# Reading a Mixed Surface on RecX

How does a small protein hold on to a surface that is greasy in one spot and charged in the next? That is the chemical problem at this site. The target is the regulatory protein RecX from Actinomycetaceae, perhaps only one domain of it; RecX proteins are best known for regulating the recombinase RecA.

Target sequence: MASRRKPEIGELDREEQGRLARDIVTRQLAMMDRSRAQLERTLVRKGMPEDVIDEVLSHYEEIGLIDDEHFAEVLTRTRFTQKRASRRAIAAELEQKGVDREIIERVITQIDPDSEFQAAVELASKKLRAGGGNPETLNRRTYALLARRGFSSGMCSSALRQAREQVELELD

The target's site is built mostly from helices, with short loops at Met32-Asp33 and Gly64-Leu65. Leu29, Ala30, Met31, Ile63 and Leu65 offer nonpolar surface. Among them sit acids (Asp23, Asp33, Glu62), bases (Arg19, Arg22) and two histidines, His59 and His70. A partner has to cover the nonpolar parts without leaving the charged ones badly matched.

The binder is a minibinder of 76 residues.

Starting design: SDKYDVTTREGNEQFLREMSGLAAEAIRKGDFEAQKAVVATMNAAADKLRGVNPTNLQMVRKTRAELVERYFFAMA

This is the structural model for those sequences.
Amino acid sequence: MASRRKPEIGELDREEQGRLARDIVTRQLAMMDRSRAQLERTLVRKGMPEDVIDEVLSHYEEIGLIDDEHFAEVLTRTRFTQKRASRRAIAAELEQKGVDREIIERVITQIDPDSEFQAAVELASKKLRAGGGNPETLNRRTYALLARRGFSSGMCSSALRQAREQVELELD
Amino acid sequence: SDKYDVTTREGNEQFLREMSGLAAEAIRKGDFEAQKAVVATMNAAADKLRGVNPTNLQMVRKTRAELVERYFFAMA
Repeated sequence: MASRRKPEIGELDREEQGRLARDIVTRQLAMMDRSRAQLERTLVRKGMPEDVIDEVLSHYEEIGLIDDEHFAEVLTRTRFTQKRASRRAIAAELEQKGVDREIIERVITQIDPDSEFQAAVELASKKLRAGGGNPETLNRRTYALLARRGFSSGMCSSALRQAREQVELELD
Repeated sequence: SDKYDVTTREGNEQFLREMSGLAAEAIRKGDFEAQKAVVATMNAAADKLRGVNPTNLQMVRKTRAELVERYFFAMA
């Protein structure tokens, strides 16, 4: 028998497409949490028909294996507690990962604005205490760090000011 | 179930054995709510293990995926 080229996913029958889609999704989710949109993008890239994708992903949503609200809650908590990312930066990442706007709004409001401000102050204070360079350069680098974490310009300025006051008292 | 400490190797293995048994029972009974409850319980275990025990977290994720693939996804 002459060798055959490997068939594309679109050339497989629907039962084989369904089995392959389930295998791909379960392997992805065994590695880490994923949004529905991330899984959809993977299946689209492999050439899986849209109706098969919708059937598999909708079923996995129904059983709870795919859960974008839980995905967003975990990502939000992880980014805020571990990286001190702003609410704005977290929302942008969730949007990039294809999470629905309504879900993003719900999870972002779980971060208290005063806690967000205190996270910015803590981050600025840590940077200022690490030191290095002259004070003007350190202040500029500290502001840039806060901006990279997505804090608004007003919050960057206020947090830097408060952090400088705290560190100056410690250096007495 | 709360009766196993999933942060230990032995406790996590016992937990996963119980989840597999509950999944099989839920399928036998045709109890879709019990199927969803097993998945929810494993999701909670994964949450507890995140940042705590990456090996046990991987075991939970792999078992969860296997159970859903084998027991909960019915052919149309």

Its second and third helices, with the loop between them, made the contacts. On helix 2, Phe32, Lys36 and Val39 lay along the target's Glu62, Ile63 and Gly64, while Asn43 and Asp47 reached Gly64 and His70. On helix 3, Gln58 and Arg61 met the Ala30 to Asp33 stretch, and Ala65, Val68, Glu69, Phe72 and Phe73 continued along the target's helices.

Everything here, shapes and verdicts alike, was computed by modelling the complex and judging its interface; none of it was measured. Whether any of these designs really binds is unknown. Each trial changed the parent, meaning the best design so far, and a replacement was carried forward only if it ranked higher.

## Helix 3 beside Leu65 and Asp33

Trial 1 was Arg64Leu, on helix 3. It was inferior by the score, so the starting design remained the parent. Arg64 had packed against the target's Leu65, and the new leucine did the same. The listed contacts therefore don't explain the drop. One possibility is that the lost positive charge mattered, though no charged partner was seen for Arg64 in this parent.

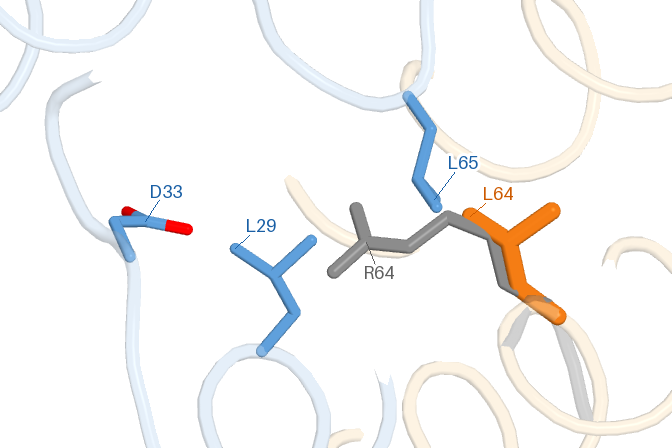
Close-up of Arg64Leu, with the old side chain in gray, the new one in orange, and the target's Leu29, Asp33 and Leu65 in blue. Each close-up shows one of several predicted models, with close polar atoms joined by dashes; a bond that most other predictions lack is treated as absent in the text.

Trial 2 was Arg61Glu, one helical turn earlier. It was predicted to destabilize the complex severely, and the parent stood. Arg61 had packed on the target's Ala30 and Met32, hydrogen-bonded to the backbone of Met31 and formed a salt bridge with Asp33. With glutamate, the model no longer gave a complex that could be trusted, so there were no new contacts to interpret. A likely reason is repulsion, since the replacement put a negative charge near the acidic Asp33.

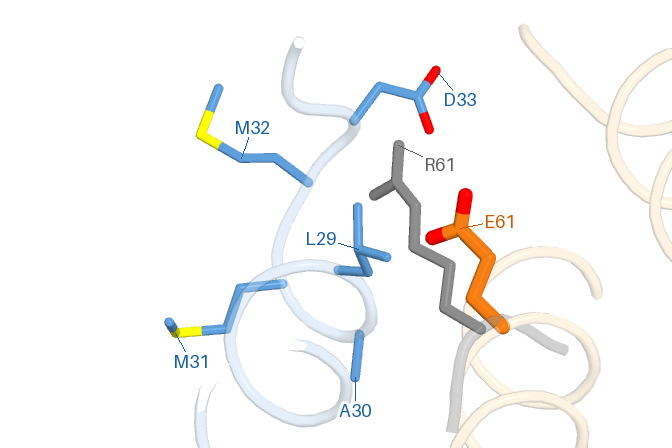
Close-up of Arg61Glu, with the target's Leu29, Ala30, Met31, Met32 and Asp33.

## Helix 2 along Glu62, Ile63 and Gly64

Trial 3 was Phe32Leu, near the start of helix 2. Computed binding was essentially unchanged, and the parent was kept. Phe32 had rested on the target's Glu62 and Ile63, whereas the smaller leucine held no lasting contact with the target. The inference is that this aromatic contact added little to the predicted interface.

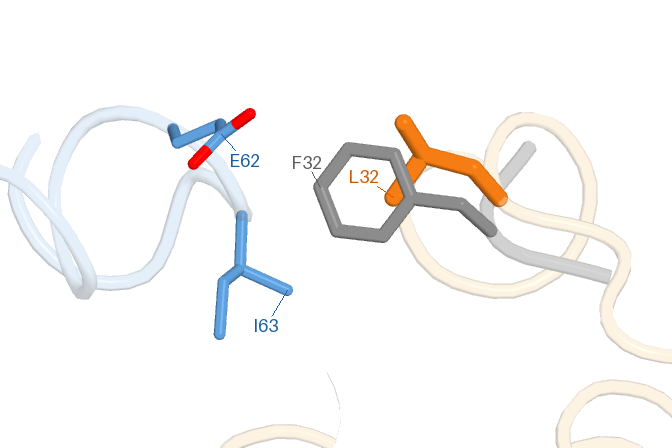
Close-up of Phe32Leu, with the target's Glu62 and Ile63.

Trial 4 was Val39Ala, two turns further along the same helix. Computed binding went down, and the replacement was dropped. Val39 had packed on the target's Gly64; alanine made only a marginal contact with Ile63. Elsewhere, Val68 gained packing on Ile63 and Phe72 packed on His59, but the hydrogen bond from Phe72's backbone to His59 was lost. The smaller side chain probably filled too little of the space here.

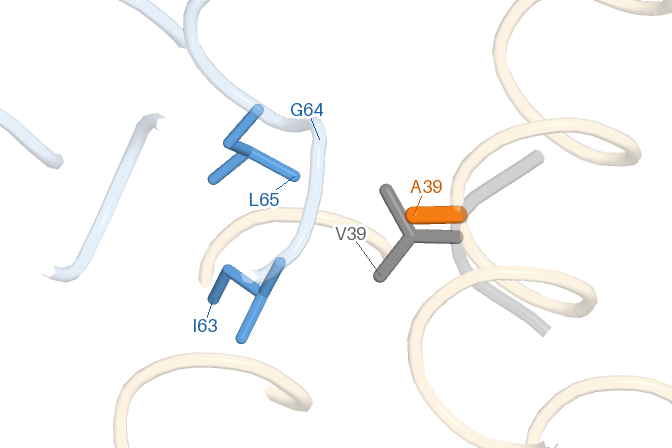
Close-up of Val39Ala, with the target's Ile63, Gly64 and Leu65.

Trial 5 returned to position 32 with Phe32Ala. The model called it harmless, with a rank about equal to the parent's, which stayed in place. Again the packing on the target's Glu62 and Ile63 disappeared, and alanine kept no steady contact. Cutting the side chain back even further changed little, in keeping with a minor role for this position.

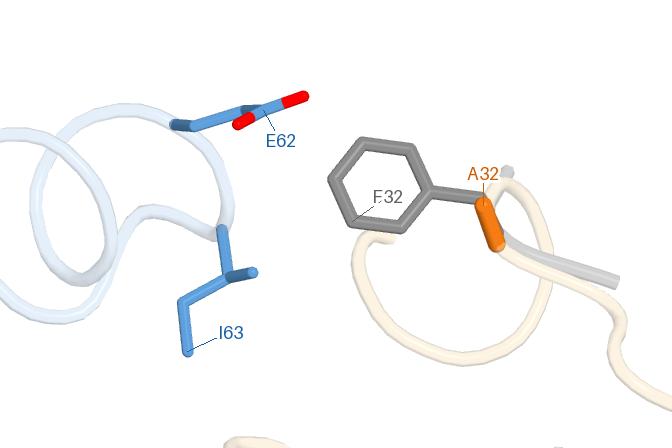
Close-up of Phe32Ala, with the target's Glu62 and Ile63.

Trial 6 was Lys36Asp. It was predicted to be very harmful, and the parent was unchanged. Lys36 had packed on the target's Ile63, presumably through the long nonpolar part of its side chain. With aspartate, no reliable arrangement of the two proteins emerged, so the new contacts can't be read. Aspartate is shorter and negatively charged, which probably suits a spot beside the target's Glu62 poorly.

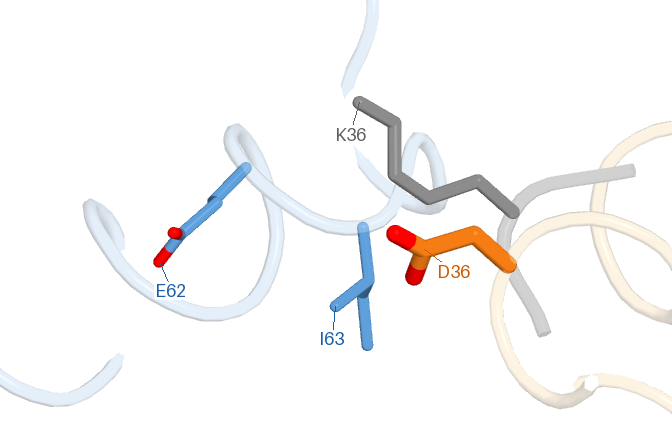
Close-up of Lys36Asp, with the target's Glu62 and Ile63.

## Helix 3 from Asp33 to Arg22

Trial 7 was Arg61Phe, still made on the starting design. It ranked lower than the parent and was not kept. Phenylalanine packed on the target's Ala30, Met31, Met32 and Asp33, but the salt bridge to Asp33 and the hydrogen bond to Met31's backbone were gone. Arg64 gained a hydrogen bond to the backbone of Leu29, while Val68 lost its packing on Tyr60 and Phe72's backbone lost its bond to His59. The bulky ring may have disturbed these neighbors, but the contacts can't say which change counted most.

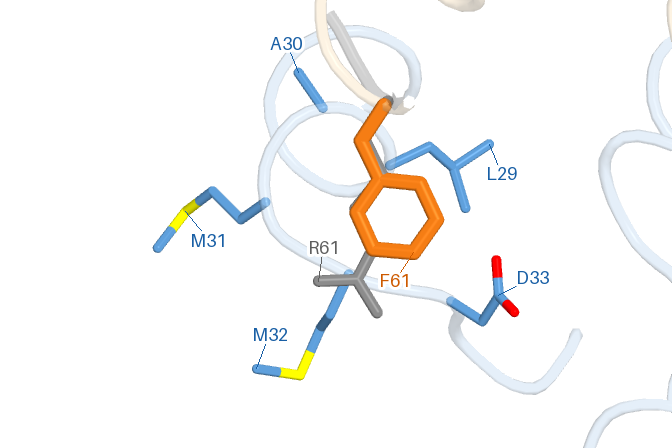
Close-up of Arg61Phe, with the target's Leu29, Ala30, Met31, Met32 and Asp33.

Trial 8 was Glu69Lys. It was superior by the score and became the new parent. Glu69 had hydrogen-bonded to the target's Thr26 but sat close to Asp23, a residue of the same charge. Lysine formed a salt bridge with Asp23 and packed on Thr26. Ala65 also came to pack on Ala30, while the hydrogen bond from Phe72's backbone to His59 was lost. The simplest inference is that an unfavorable pairing of charges had become a favorable one.

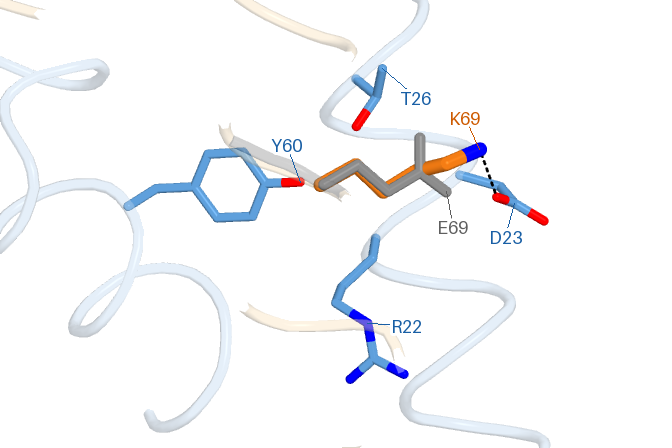
Close-up of Glu69Lys, with the target's Arg22, Asp23, Thr26 and Tyr60.

Trial 9 was Phe73Asp, made on the parent that carried Glu69Lys. It was predicted to stabilize the complex further, so the parent now held both replacements. Phe73 had made only a slight contact with the target's Arg22; aspartate formed a salt bridge with it. Lys36 gained a hydrogen bond to the backbone of Glu62, and Gln58 gained one to the backbone of Met31. Lys69 now packed on Asp23 in place of its salt bridge. Opposite charges at Arg22 probably account for much of the gain, though the other shifts may have helped.

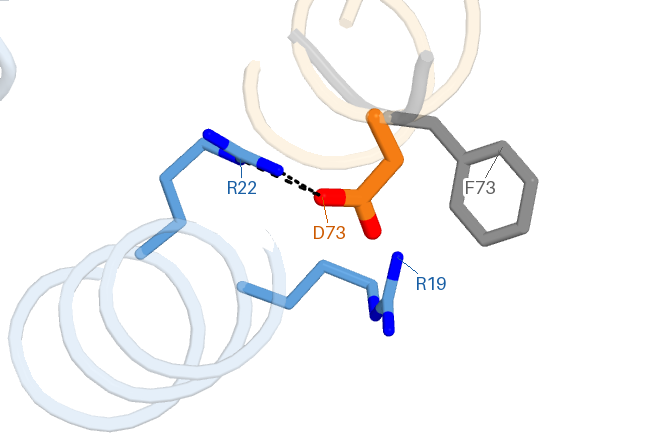
Close-up of Phe73Asp, with the target's Arg19 and Arg22.

## From the loop at Val74 back to Ile63

Trial 10 was Arg50Leu, in the loop between the binder's two helices. The score barely distinguished it from the parent, which was retained. Arg50 had formed a salt bridge with the target's Asp33 and packed on Val74. Leucine kept the packing and lost the salt bridge, and Gln58 lost its hydrogen bond to Met31's backbone. In this parent Arg61 and Arg64 also paired with Asp33, which may be why one arginine could be spared.

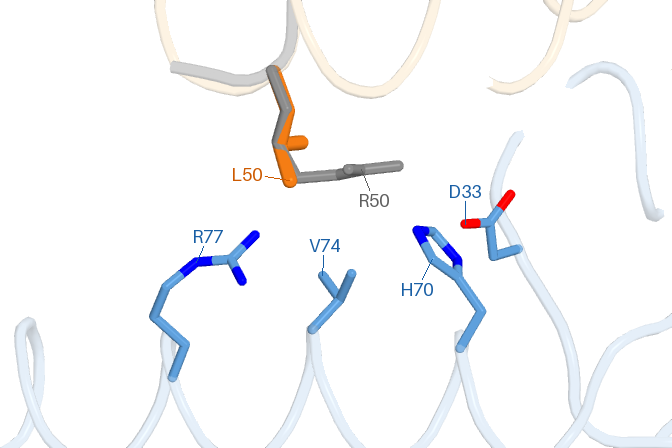
Close-up of Arg50Leu, with the target's Asp33, His70, Val74 and Arg77.

Trial 11 was Gln35Leu, on helix 2. It was predicted to be neither helpful nor harmful, and the parent went on as before. Both the glutamine and the leucine packed on the target's Ile63. Gln58 lost its hydrogen bond to Met31's backbone, and Ala65 its packing on Ala30. The two side chains are similar in size, which may be why the swap mattered so little.

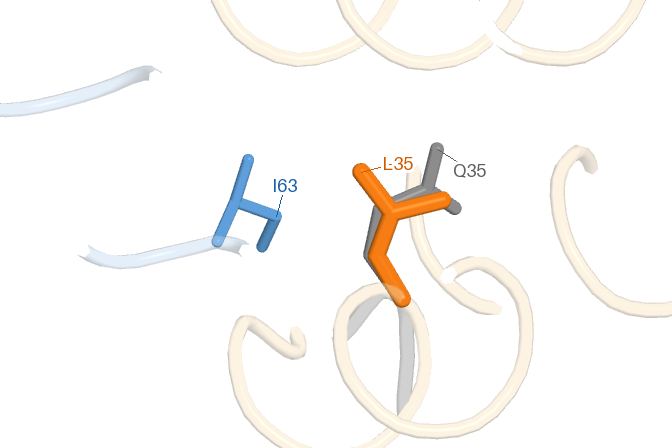
Close-up of Gln35Leu, with the target's Ile63.

Trial 12 was Glu66Asp, on helix 3. Its rank was level with the parent's, and it was not adopted. Glutamate had only grazed the target's Thr26, and so did aspartate. The charge was the same and the side chain only slightly shorter, so a small effect is unsurprising at the edge of the contact.

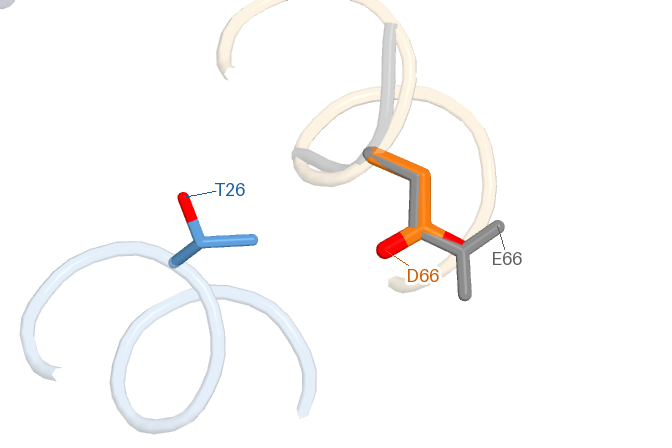
Close-up of Glu66Asp, with the target's Thr26.

Trial 13 was Val39Tyr, a large aromatic where Val39Ala had earlier put a small side chain. It was inferior by the score, and valine stayed. In the parent, Val39 packed on the target's Ile63 and Gly64; tyrosine packed on Ile63 and Leu65. Met75 gained packing on His59, but Gln35 lost its contact with Ile63, Lys36 its hydrogen bond to Glu62's backbone, and Arg64 its salt bridge with Asp33. Tyrosine was probably too large to fit without disturbing its surroundings.

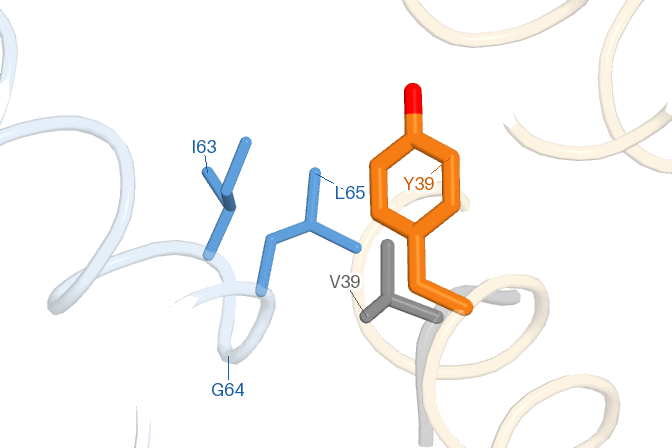
Close-up of Val39Tyr, with the target's Ile63, Gly64 and Leu65.

## Ala30, Ile63 and His70

Trial 14 was Arg61Ala, made on the parent with Lys69 and Asp73. Computed binding held about steady, and the parent was kept. Arg61 had packed on the target's Ala30 and Met32 and paired with Asp33; alanine only skimmed Leu29 and Ala30. Lys62 gained packing on Ala30, while Gln58 lost its hydrogen bonds to the backbones of Ala30 and Met31, and Ala65 its packing on Ala30. With so many contacts gone, the contacts alone don't explain the steady result. The remaining arginines near Asp33 may have compensated.

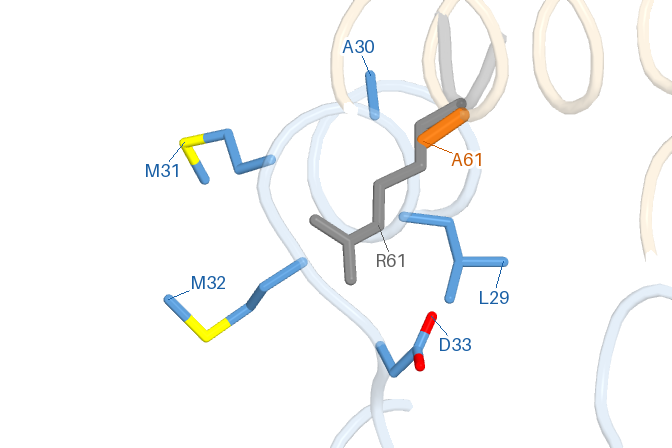
Close-up of Arg61Ala, with the target's Leu29, Ala30, Met31, Met32 and Asp33.

Trial 15 was Val68Leu. By the score it matched the parent, which again stayed. Both side chains packed on the target's Tyr60, Ile63 and Leu65. Val39 gained packing on Leu65, and Gln58 lost its hydrogen bond to Met31's backbone. One nonpolar side chain had replaced another of similar size, so the small effect makes sense.

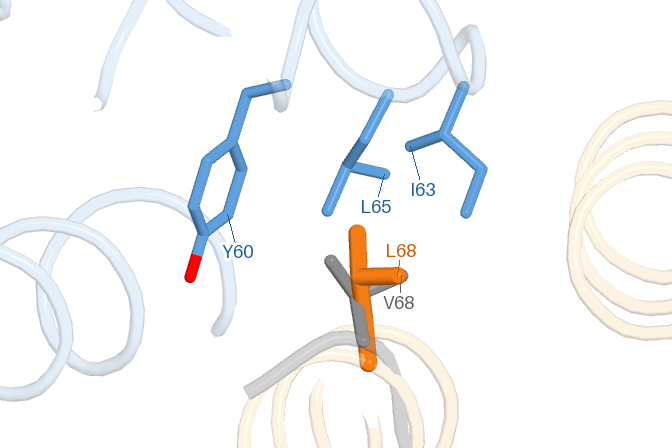
Close-up of Val68Leu, with the target's Tyr60, Ile63 and Leu65.

Trial 16 was Asn43Arg, on helix 2. It ranked far lower, and asparagine remained. Locally the arginine looked well placed: it kept the hydrogen bond to Gly64's backbone, added a salt bridge with the target's Asp67, and both hydrogen-bonded to and packed on His70. But the binder as a whole shifted on the target. Gln35 lost its packing on Ile63, Lys36 its hydrogen bond to Glu62's backbone, and Gln58 its hydrogen bond to Ala30's backbone, while Val39 and Arg64 picked up new contacts. The much larger side chain probably forced the shift, and its own new contacts did not make up for it.

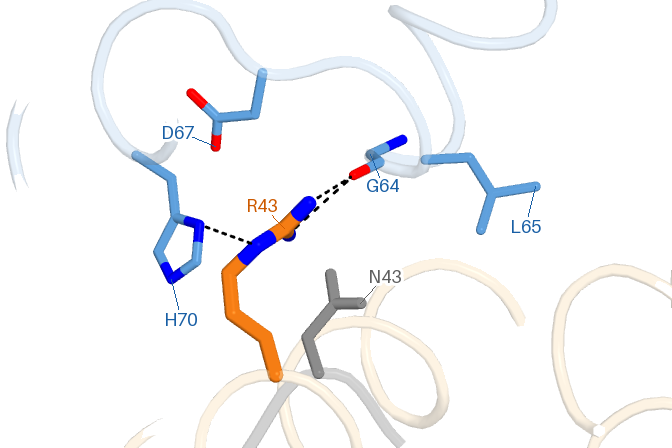
Close-up of Asn43Arg, with the target's Gly64, Leu65, Asp67 and His70.

The best design overall was therefore the starting design with Glu69Lys/Phe73Asp, and it ranked far higher than the start.

Final design: SDKYDVTTREGNEQFLREMSGLAAEAIRKGDFEAQKAVVATMNAAADKLRGVNPTNLQMVRKTRAELVKRYFDAMA

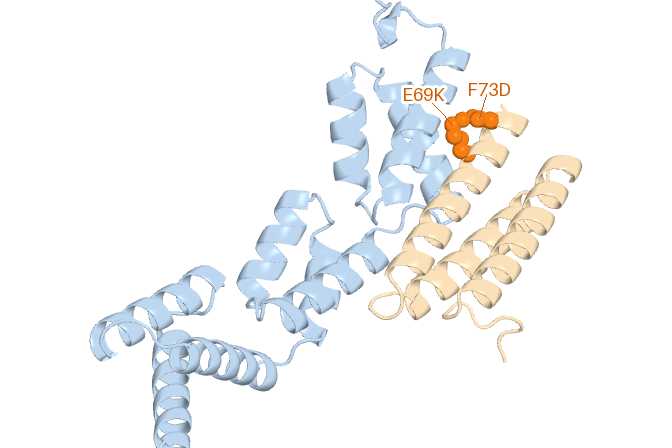
The whole final complex, with the target in pale blue, the binder in pale orange, and the side chains that differ from the start as orange spheres.

## What this site wants from a binder

The predictions favor matching charge at the end of helix 3. A positive side chain at position 69 suits the target's Asp23, and a negative one at 73 suits Arg22. These two replacements brought the gains, each tested on its own step.

Near the target's Asp33 they favor positive charge and warn against adding an acid. At position 61, glutamate was very harmful and phenylalanine harmful, but alanine was harmless in the later parent, so arginine there is suitable rather than essential. Position 64 is better left as arginine than leucine, at least in the starting design, for reasons the contacts leave open. Arg50 could be replaced by leucine at little predicted cost.

On helix 2, position 39 wants a side chain of valine's size against Ile63 and Gly64, since both alanine and tyrosine ranked lower. Position 36 favors lysine, and an acid there, beside Glu62, should be avoided. Position 43 favors the compact asparagine bonded to Gly64's backbone; a large arginine is a risk even when its own contacts look good.

Positions 32, 35, 66 and 68 tolerated the replacements tried, which leaves room for other design needs. Asp47, Gln58, Ala65 and Phe72 also touch the target, but they were never replaced, so their importance remains open.

The broader lesson is to judge a replacement by the whole predicted interface. New contacts at one residue help only if the rest of the binder can keep its place.